Engineer: The target is a four helix bundle protein from Flavobacteriaceae: MTSAELEYRLIDFAVGCIKLTKTVVKSFAAEHMSGQLIRSSTSSALNYSESIGASSYRDYINKMQICLKELRESKTNLIIQSKSDFYEDNKATEYLIEEANELVKIFSKSIATSKQNNKKI

The starting nanobody, numbered sequentially along its chain, is: EVQLVESGGGLVQPGGSLRLSCAASGSIRFILFMAWYRQAPGKGRELVAGIFGSGLEVYADSVKGRFTISRDNAKNTLYLQMNSLRPEDTAVYYCAFRVRTEDSSGSSYYWGQGTLVTVSS

The two are predicted to dock like this:
Amino acid sequence: MTSAELEYRLIDFAVGCIKLTKTVVKSFAAEHMSGQLIRSSTSSALNYSESIGASSYRDYINKMQICLKELRESKTNLIIQSKSDFYEDNKATEYLIEEANELVKIFSKSIATSKQNNKKI
Amino acid sequence: EVQLVESGGGLVQPGGSLRLSCAASGSIRFILFMAWYRQAPGKGRELVAGIFGSGLEVYADSVKGRFTISRDNAKNTLYLQMNSLRPEDTAVYYCAFRVRTEDSSGSSYYWGQGTLVTVSS
Repeated sequence: MTSAELEYRLIDFAVGCIKLTKTVVKSFAAEHMSGQLIRSSTSSALNYSESIGASSYRDYINKMQICLKELRESKTNLIIQSKSDFYEDNKATEYLIEEANELVKIFSKSIATSKQNNKKI
Repeated sequence: EVQLVESGGGLVQPGGSLRLSCAASGSIRFILFMAWYRQAPGKGRELVAGIFGSGLEVYADSVKGRFTISRDNAKNTLYLQMNSLRPEDTAVYYCAFRVRTEDSSGSSYYWGQGTLVTVSS
């Protein structure tokens, strides 16, 4: 998977999260959690796009770690929404939870590999 | 197990059109990405067009405006309409689905056998 393909996959995830929030039953909790989900999911894509142009190894790793943090936050948010009955049908939230989990694994492994190749102790 | 069956390849003159089809069968929970890749002789495989689960479409720059990807979710079928074909579009075209199956611990790519498209006078 190329860096361009991963960038589009993160954009797709963020778009999916935005579309999900359009179907939520309006409430204070739904508005709050939806706002946080939009922020975290879009932030993961934006930080990855900036990592492609990183000026140093440390800048690259920092941006990648932000992506991972935002993906974990997105995953947890989606799980909370699913368990709080925000939606009549959980198929879309289940889809996004599973995609978030795969993205977390991709970024976790990429960061670990990059650190190993740089031979930090 | 997931199987992909491609059809629609063939010989066509420059400026002509072809429509590729790819039908997926098997135990599929989610289809996360559907795409057409191509491989010309002596070259690596390249993404031609794809559709993400959100409906986000991506195209290689070389095919934008000439090729249209589409899907029929009820039939788990992917299409590629190829118009204004050029000799440089000559390749083996592969469909690929990134799929989560019922019992898998993650998503996997599944590939068709390939269908040859030849564009020549």

Analyst: All structures and binding outcomes here are computed rather than measured.

Engineer: Round 1 changes the binder's CDR1, with F to H at position 30 and L to W at 32. What happens?

Analyst: A large predicted loss. In the starting design, F30 rests against the target's K91 and Y95, and L32 also meets Y95. The variant cannot be placed reliably. A more polar ring or a bulkier neighbor may disrupt that hydrophobic contact.

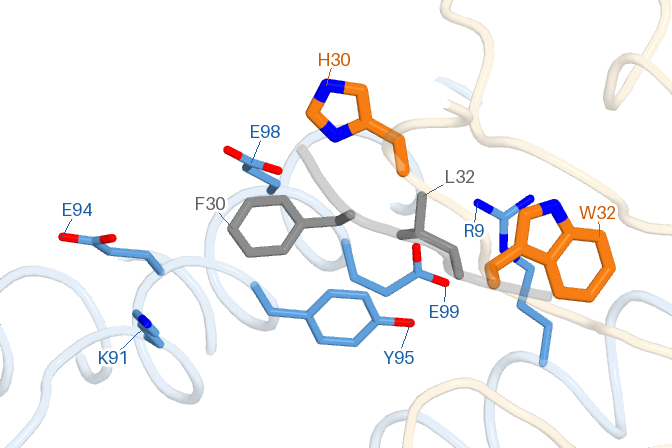
Mutations F to H at 30 and L to W at 32 near target K91 and Y95, with old side chains gray, new ones orange and target residues blue. Each close-up shows one of several predicted models, with close polar atoms joined by dashes; the discussion ignores those that don't recur across predictions.

Engineer: Round 2 pairs F to R at position 30 with F to N at 52, in CDR2.

Analyst: The modelled interface deteriorates sharply, leaving no dependable binding geometry. F52 normally lies across the target's Y8, R9 and D12. Both replacements are polar, so losing aromatic surface is a plausible cause. The starting design remains the template.

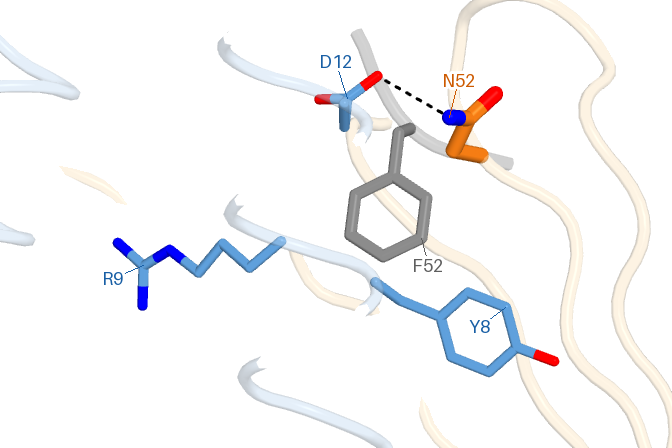
F to N at 52, beside target Y8, R9 and D12.

Engineer: What about CDR3, with R to V at position 100 and G to K at 106?

Analyst: That variant is less likely to bind, by the model. R100 forms salt bridges with the target's E98 and E102, whereas valine makes no lasting contact. Glycine 106 only grazes E102, and lysine there brings a positive charge near the target's K105. Either could hurt.

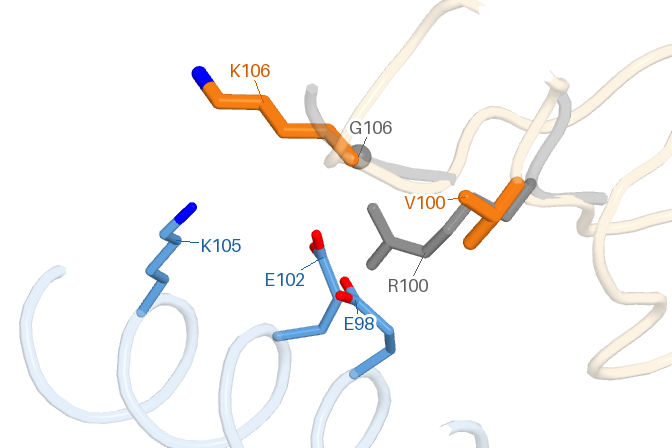
R to V at 100 and G to K at 106, with target E98, E102 and K105.

Engineer: Round 4 is in CDR2: G to P at position 53 and L to F at 56.

Analyst: A predicted gain, and this becomes the template. Proline settles against the target's Y95, which glycine hardly reached, and may stiffen the loop. F56 keeps leucine's contacts with I11 and D12 and adds Y8. The binder's S54 now touches V15, although its R29 loses a salt bridge to E94.

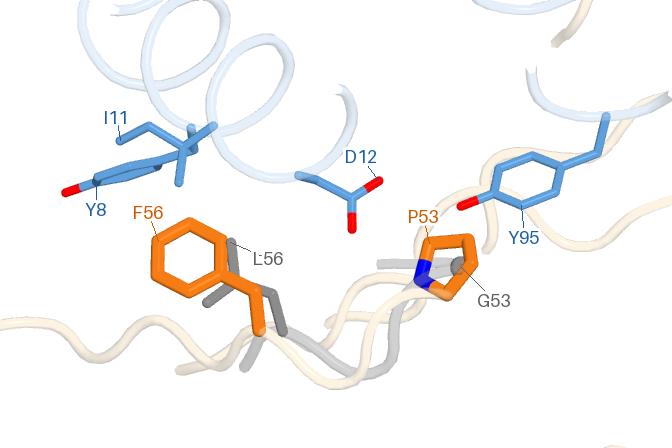
G to P at 53 and L to F at 56, with target Y8, I11, D12 and Y95.

Engineer: Then come S to T at position 54 and G to F at 106.

Analyst: The modelled interface improves, so both carry forward. Threonine keeps a hydrogen bond to the target's D12 and a backbone bond to K19, while its extra methyl offers more surface near D12, V15 and K19. F106 lies along the target's E102 and K105, and the binder's R29 regains E94. Neither mutation can take sole credit.

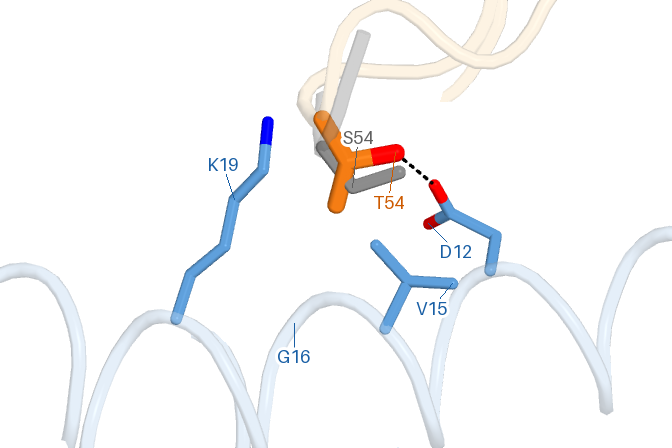
S to T at 54, among target D12, V15, G16 and K19.

Engineer: How do F to I at position 30 and R to M at 100 fare?

Analyst: They bring a predicted loss. F30 now spans the target's E94 and Y95, but isoleucine reaches only Y95. Methionine lies against E98 and E102 without arginine's salt bridges, suggesting that length is no substitute for charge there.

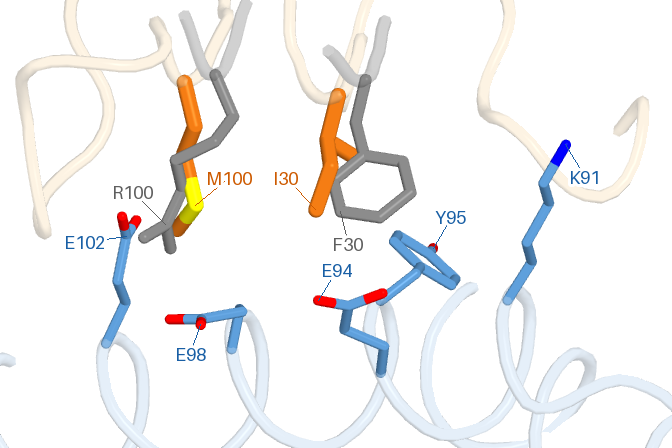
F to I at 30 and R to M at 100, near target E94, Y95, E98 and E102.

Engineer: Round 7 combines F to L at position 30, T to R at 54 and F to Y at 106.

Analyst: By the model, this is much less likely to bind. L30 merely brushes the target's Y95 and E98. R54 touches D12, V15 and G16 but gives up threonine's hydrogen bonds, and Y106 loosens from E102 and K105. Some contacts appear elsewhere, but the binder's P53 leaves Y95 and F56 leaves Y8, so the disturbance seems to spread. The round 5 template stays.

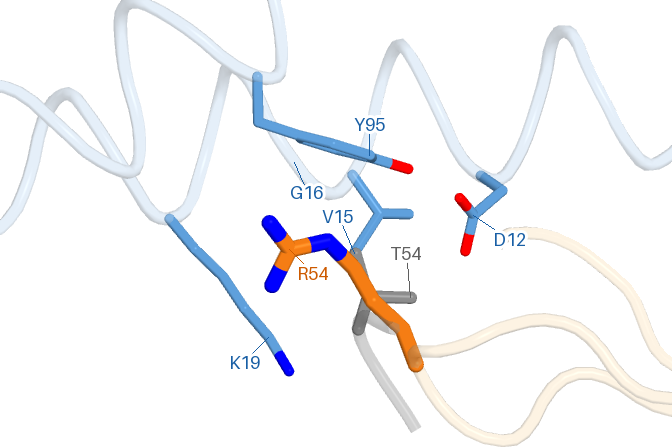
T to R at 54, with target D12, V15, G16, K19 and Y95.

Engineer: And F to I at position 52, R to Q at 98 and F to L at 106?

Analyst: The predicted loss is large, with no trustworthy placement on the target. In the template, the binder's R98 bridges to the target's E99 and E102, despite lying near the like-charged R9. Neutral glutamine cannot make those salt bridges, and the rings at 52 and 106 disappear too, so the cause is unresolved.

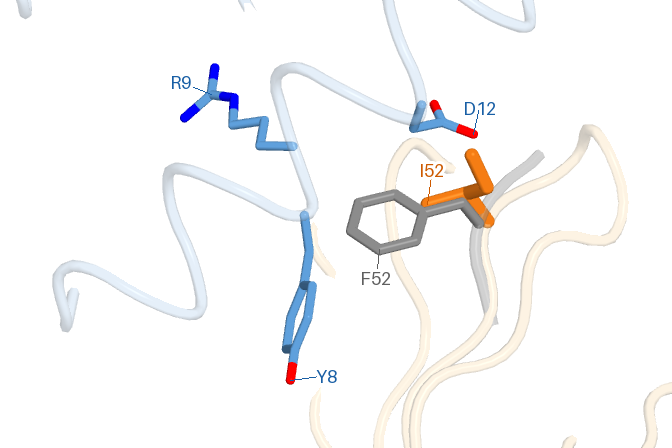
F to I at 52 near target Y8, R9 and D12, with the variant laid onto the earlier design's pose.

Engineer: Round 9 has F to Y at position 30, V to F at 58 in CDR2, and S to W at 107 in CDR3.

Analyst: Again the modelled interface deteriorates badly, and the binder's position is uncertain. In the template, V58 touches the target's Y8, and S107 hydrogen bonds to E102 through both backbone and side chain. Tryptophan may crowd that polar site, but all three residues grow together.

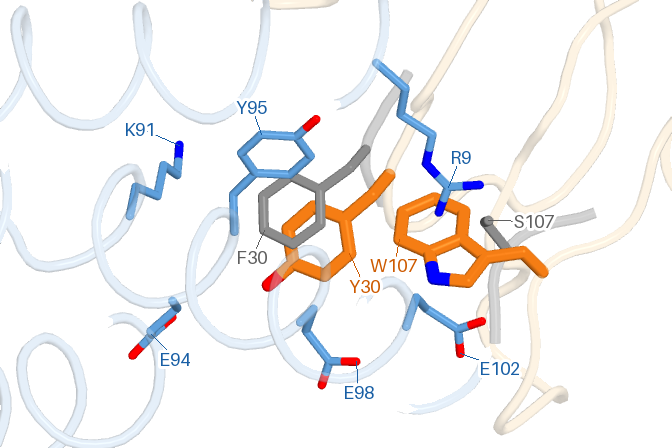
F to Y at 30 and S to W at 107, with target residues including Y95 and E102.

Engineer: What follows from R to K at position 100 and F to R at 106?

Analyst: Binding becomes less likely, by the model. Lysine preserves the salt bridges to the target's E98 and E102. R106, however, only skims E102 and loses phenylalanine's contact with K105. That fits a dislike of positive charge at 106, though lysine at 100 may also contribute.

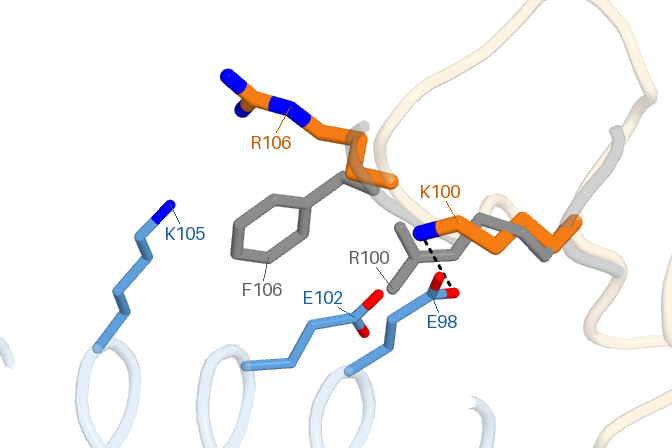
R to K at 100 and F to R at 106, with target E98, E102 and K105.

Engineer: Round 11 changes F to Y at position 52, P to V at 53 and T to H at 54.

Analyst: It gives a predicted loss. Y52 keeps the target's Y8 and D12 but lets go of R9, and V53 scarcely meets Y95. H54 hydrogen bonds to D12, K19 and now Y95. Those bonds apparently do not compensate for looser packing nearby, including the binder's F56 leaving D12.

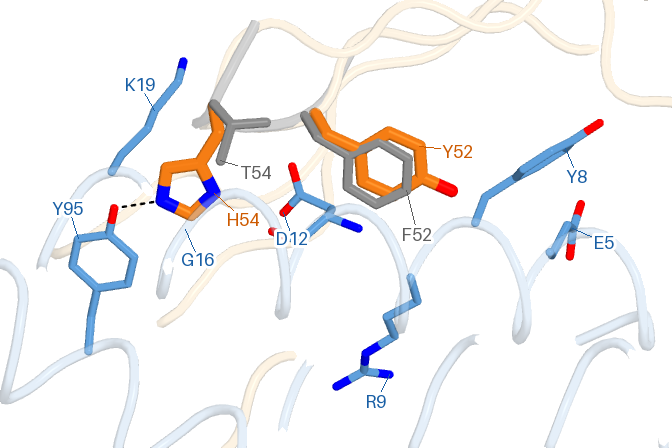
F to Y at 52 and T to H at 54, near target Y8, R9, D12, K19 and Y95.

Engineer: Next are F to V at position 56, V to F at 58 and F to E at 106.

Analyst: This is more likely to bind, by the model, and becomes the template. V56 holds the target's I11 and D12 while giving up Y8, and F58 covers Y8 and adds A4. E106 forms a salt bridge with K105, so complementary charge may help. The binder's framework L47 also reaches E5, and R100 adds E99. Evidently F58, also present in round 9, can be tolerated.

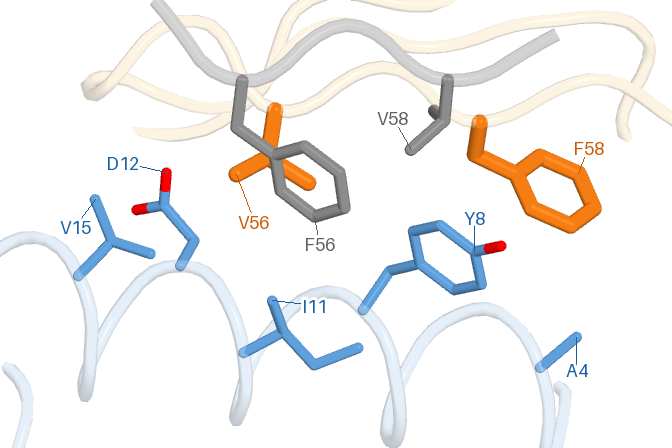
F to V at 56 and V to F at 58, with target A4, Y8, I11, D12 and V15.

Engineer: What of S to K at position 105 and S to Y at 107, both in CDR3?

Analyst: A large predicted loss results. S105 has only glancing contact with the target's E98 and E102, and lysine finds no stable partner. Y107 leans on E102 without serine's hydrogen bonds, and the binder's R29 loses its salt bridges. Together with round 9, this suggests that 107 suits a small polar residue.

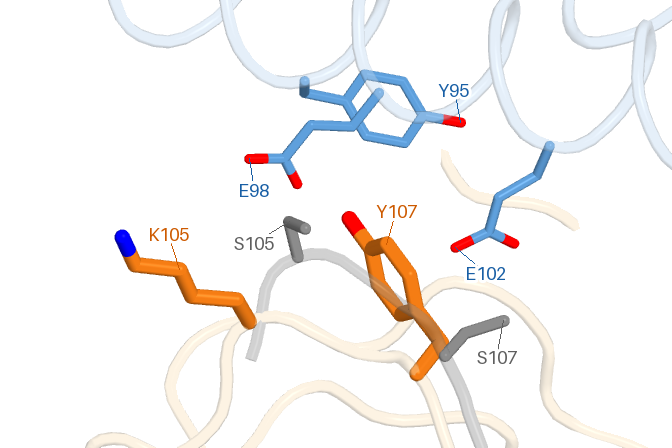
S to K at 105 and S to Y at 107, with target Y95, E98 and E102.

Engineer: Round 14 is in CDR1, with R to N at position 29 and L to V at 32.

Analyst: The modelled interface deteriorates. R29 bridges to the target's E94 and E98, while short, neutral asparagine holds neither. V32 still meets Y95, so the missing charge seems the likelier cause. The binder's framework Y37 also loses its hydrogen bond to E5, and R100 its bridge to E98.

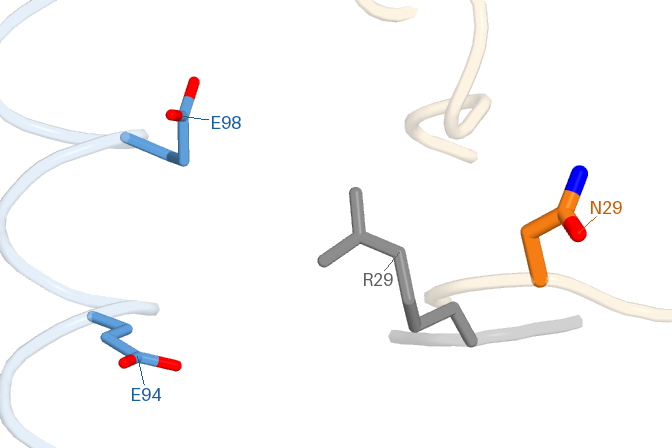
R to N at 29, beside target E94 and E98.

Engineer: How about R to H at position 29 with R to N at 100?

Analyst: That is a predicted loss, leaving the round 12 template in place. H29 only brushes the target's E94, and N100 makes faint contact with E98 and E102, where arginine bridged to both and to E99. This acidic stretch appears to favor long, positive side chains.

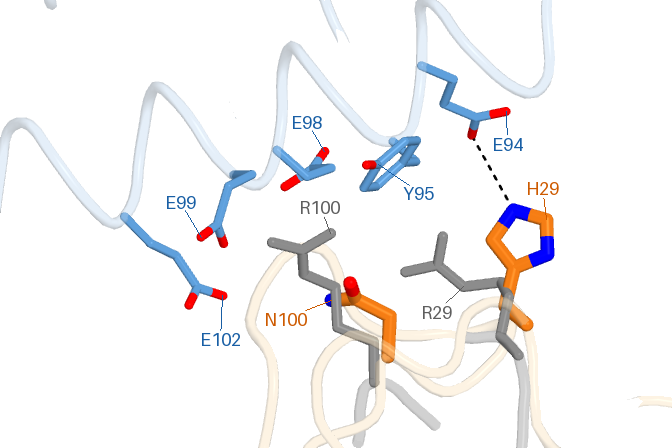
R to H at 29 and R to N at 100, with target E94, Y95, E98, E99 and E102.

Engineer: Round 16 has L to A at position 32 and F to V at 58.

Analyst: The model shows a gain, and both are kept. A32 retains little of leucine's contact with the target's Y95, V58 touches A4 and Y8 just as phenylalanine did, and the binder's R29 loses E94. The contacts do not explain the improvement.

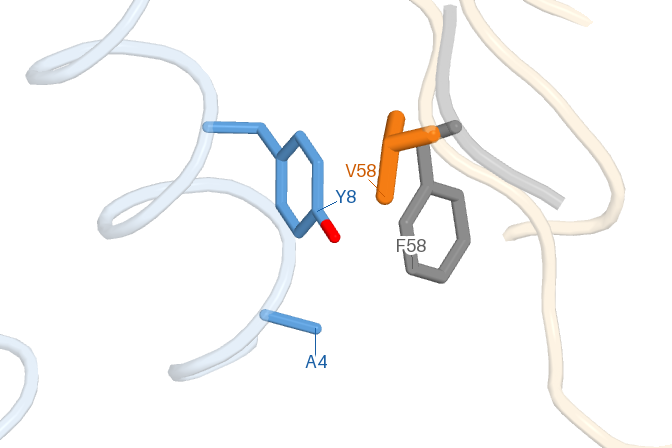
F to V at 58, beside target A4 and Y8.

Engineer: Which design is best overall?

Analyst: The round 16 design, a large predicted gain over the start, with a confidently modelled interface. It differs from the start by A32, P53, T54, V56 and E106: EVQLVESGGGLVQPGGSLRLSCAASGSIRFIAFMAWYRQAPGKGRELVAGIFPTGVEVYADSVKGRFTISRDNAKNTLYLQMNSLRPEDTAVYYCAFRVRTEDSSESSYYWGQGTLVTVSS

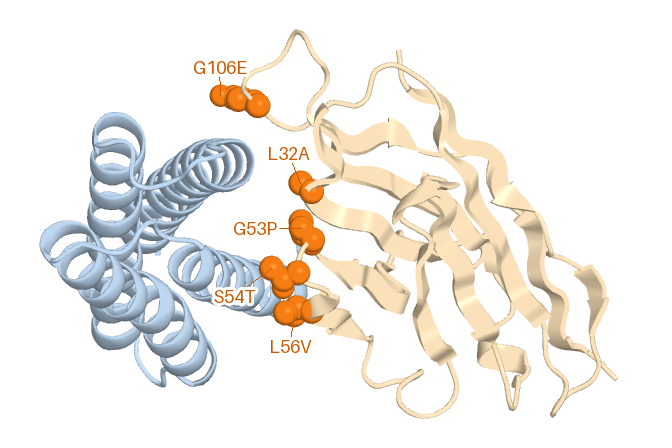
The whole final complex, with the target pale blue, the binder pale orange and side chains that differ from the start as orange spheres.

Engineer: So what does this target want from a binder?

Analyst: The predictions favor hydrophobic cover on the target's helical face from A4 to V15: the binder's F52 over Y8, R9 and D12, with valines sufficient at 56 and 58. Proline fits at 53, and T54 supplies hydrogen bonds to D12 and K19. The binder's F33, Y37, L47 and Y109 gather around the target's E5. Near the target's Y95, the predictions favor phenylalanine at binder position 30, while 32 can be small.

They also favor matched charges: binder arginines at 29, 98 and 100 facing the target's E98, E99 and E102, the binder's E106 facing K105, and a small S107 bonding to E102. They disfavor replacing F30 or F52, neutralizing those arginines, positive charge at 106, and bulk at 54 or 107. Because mutations always come in groups, each single-position preference remains an inference.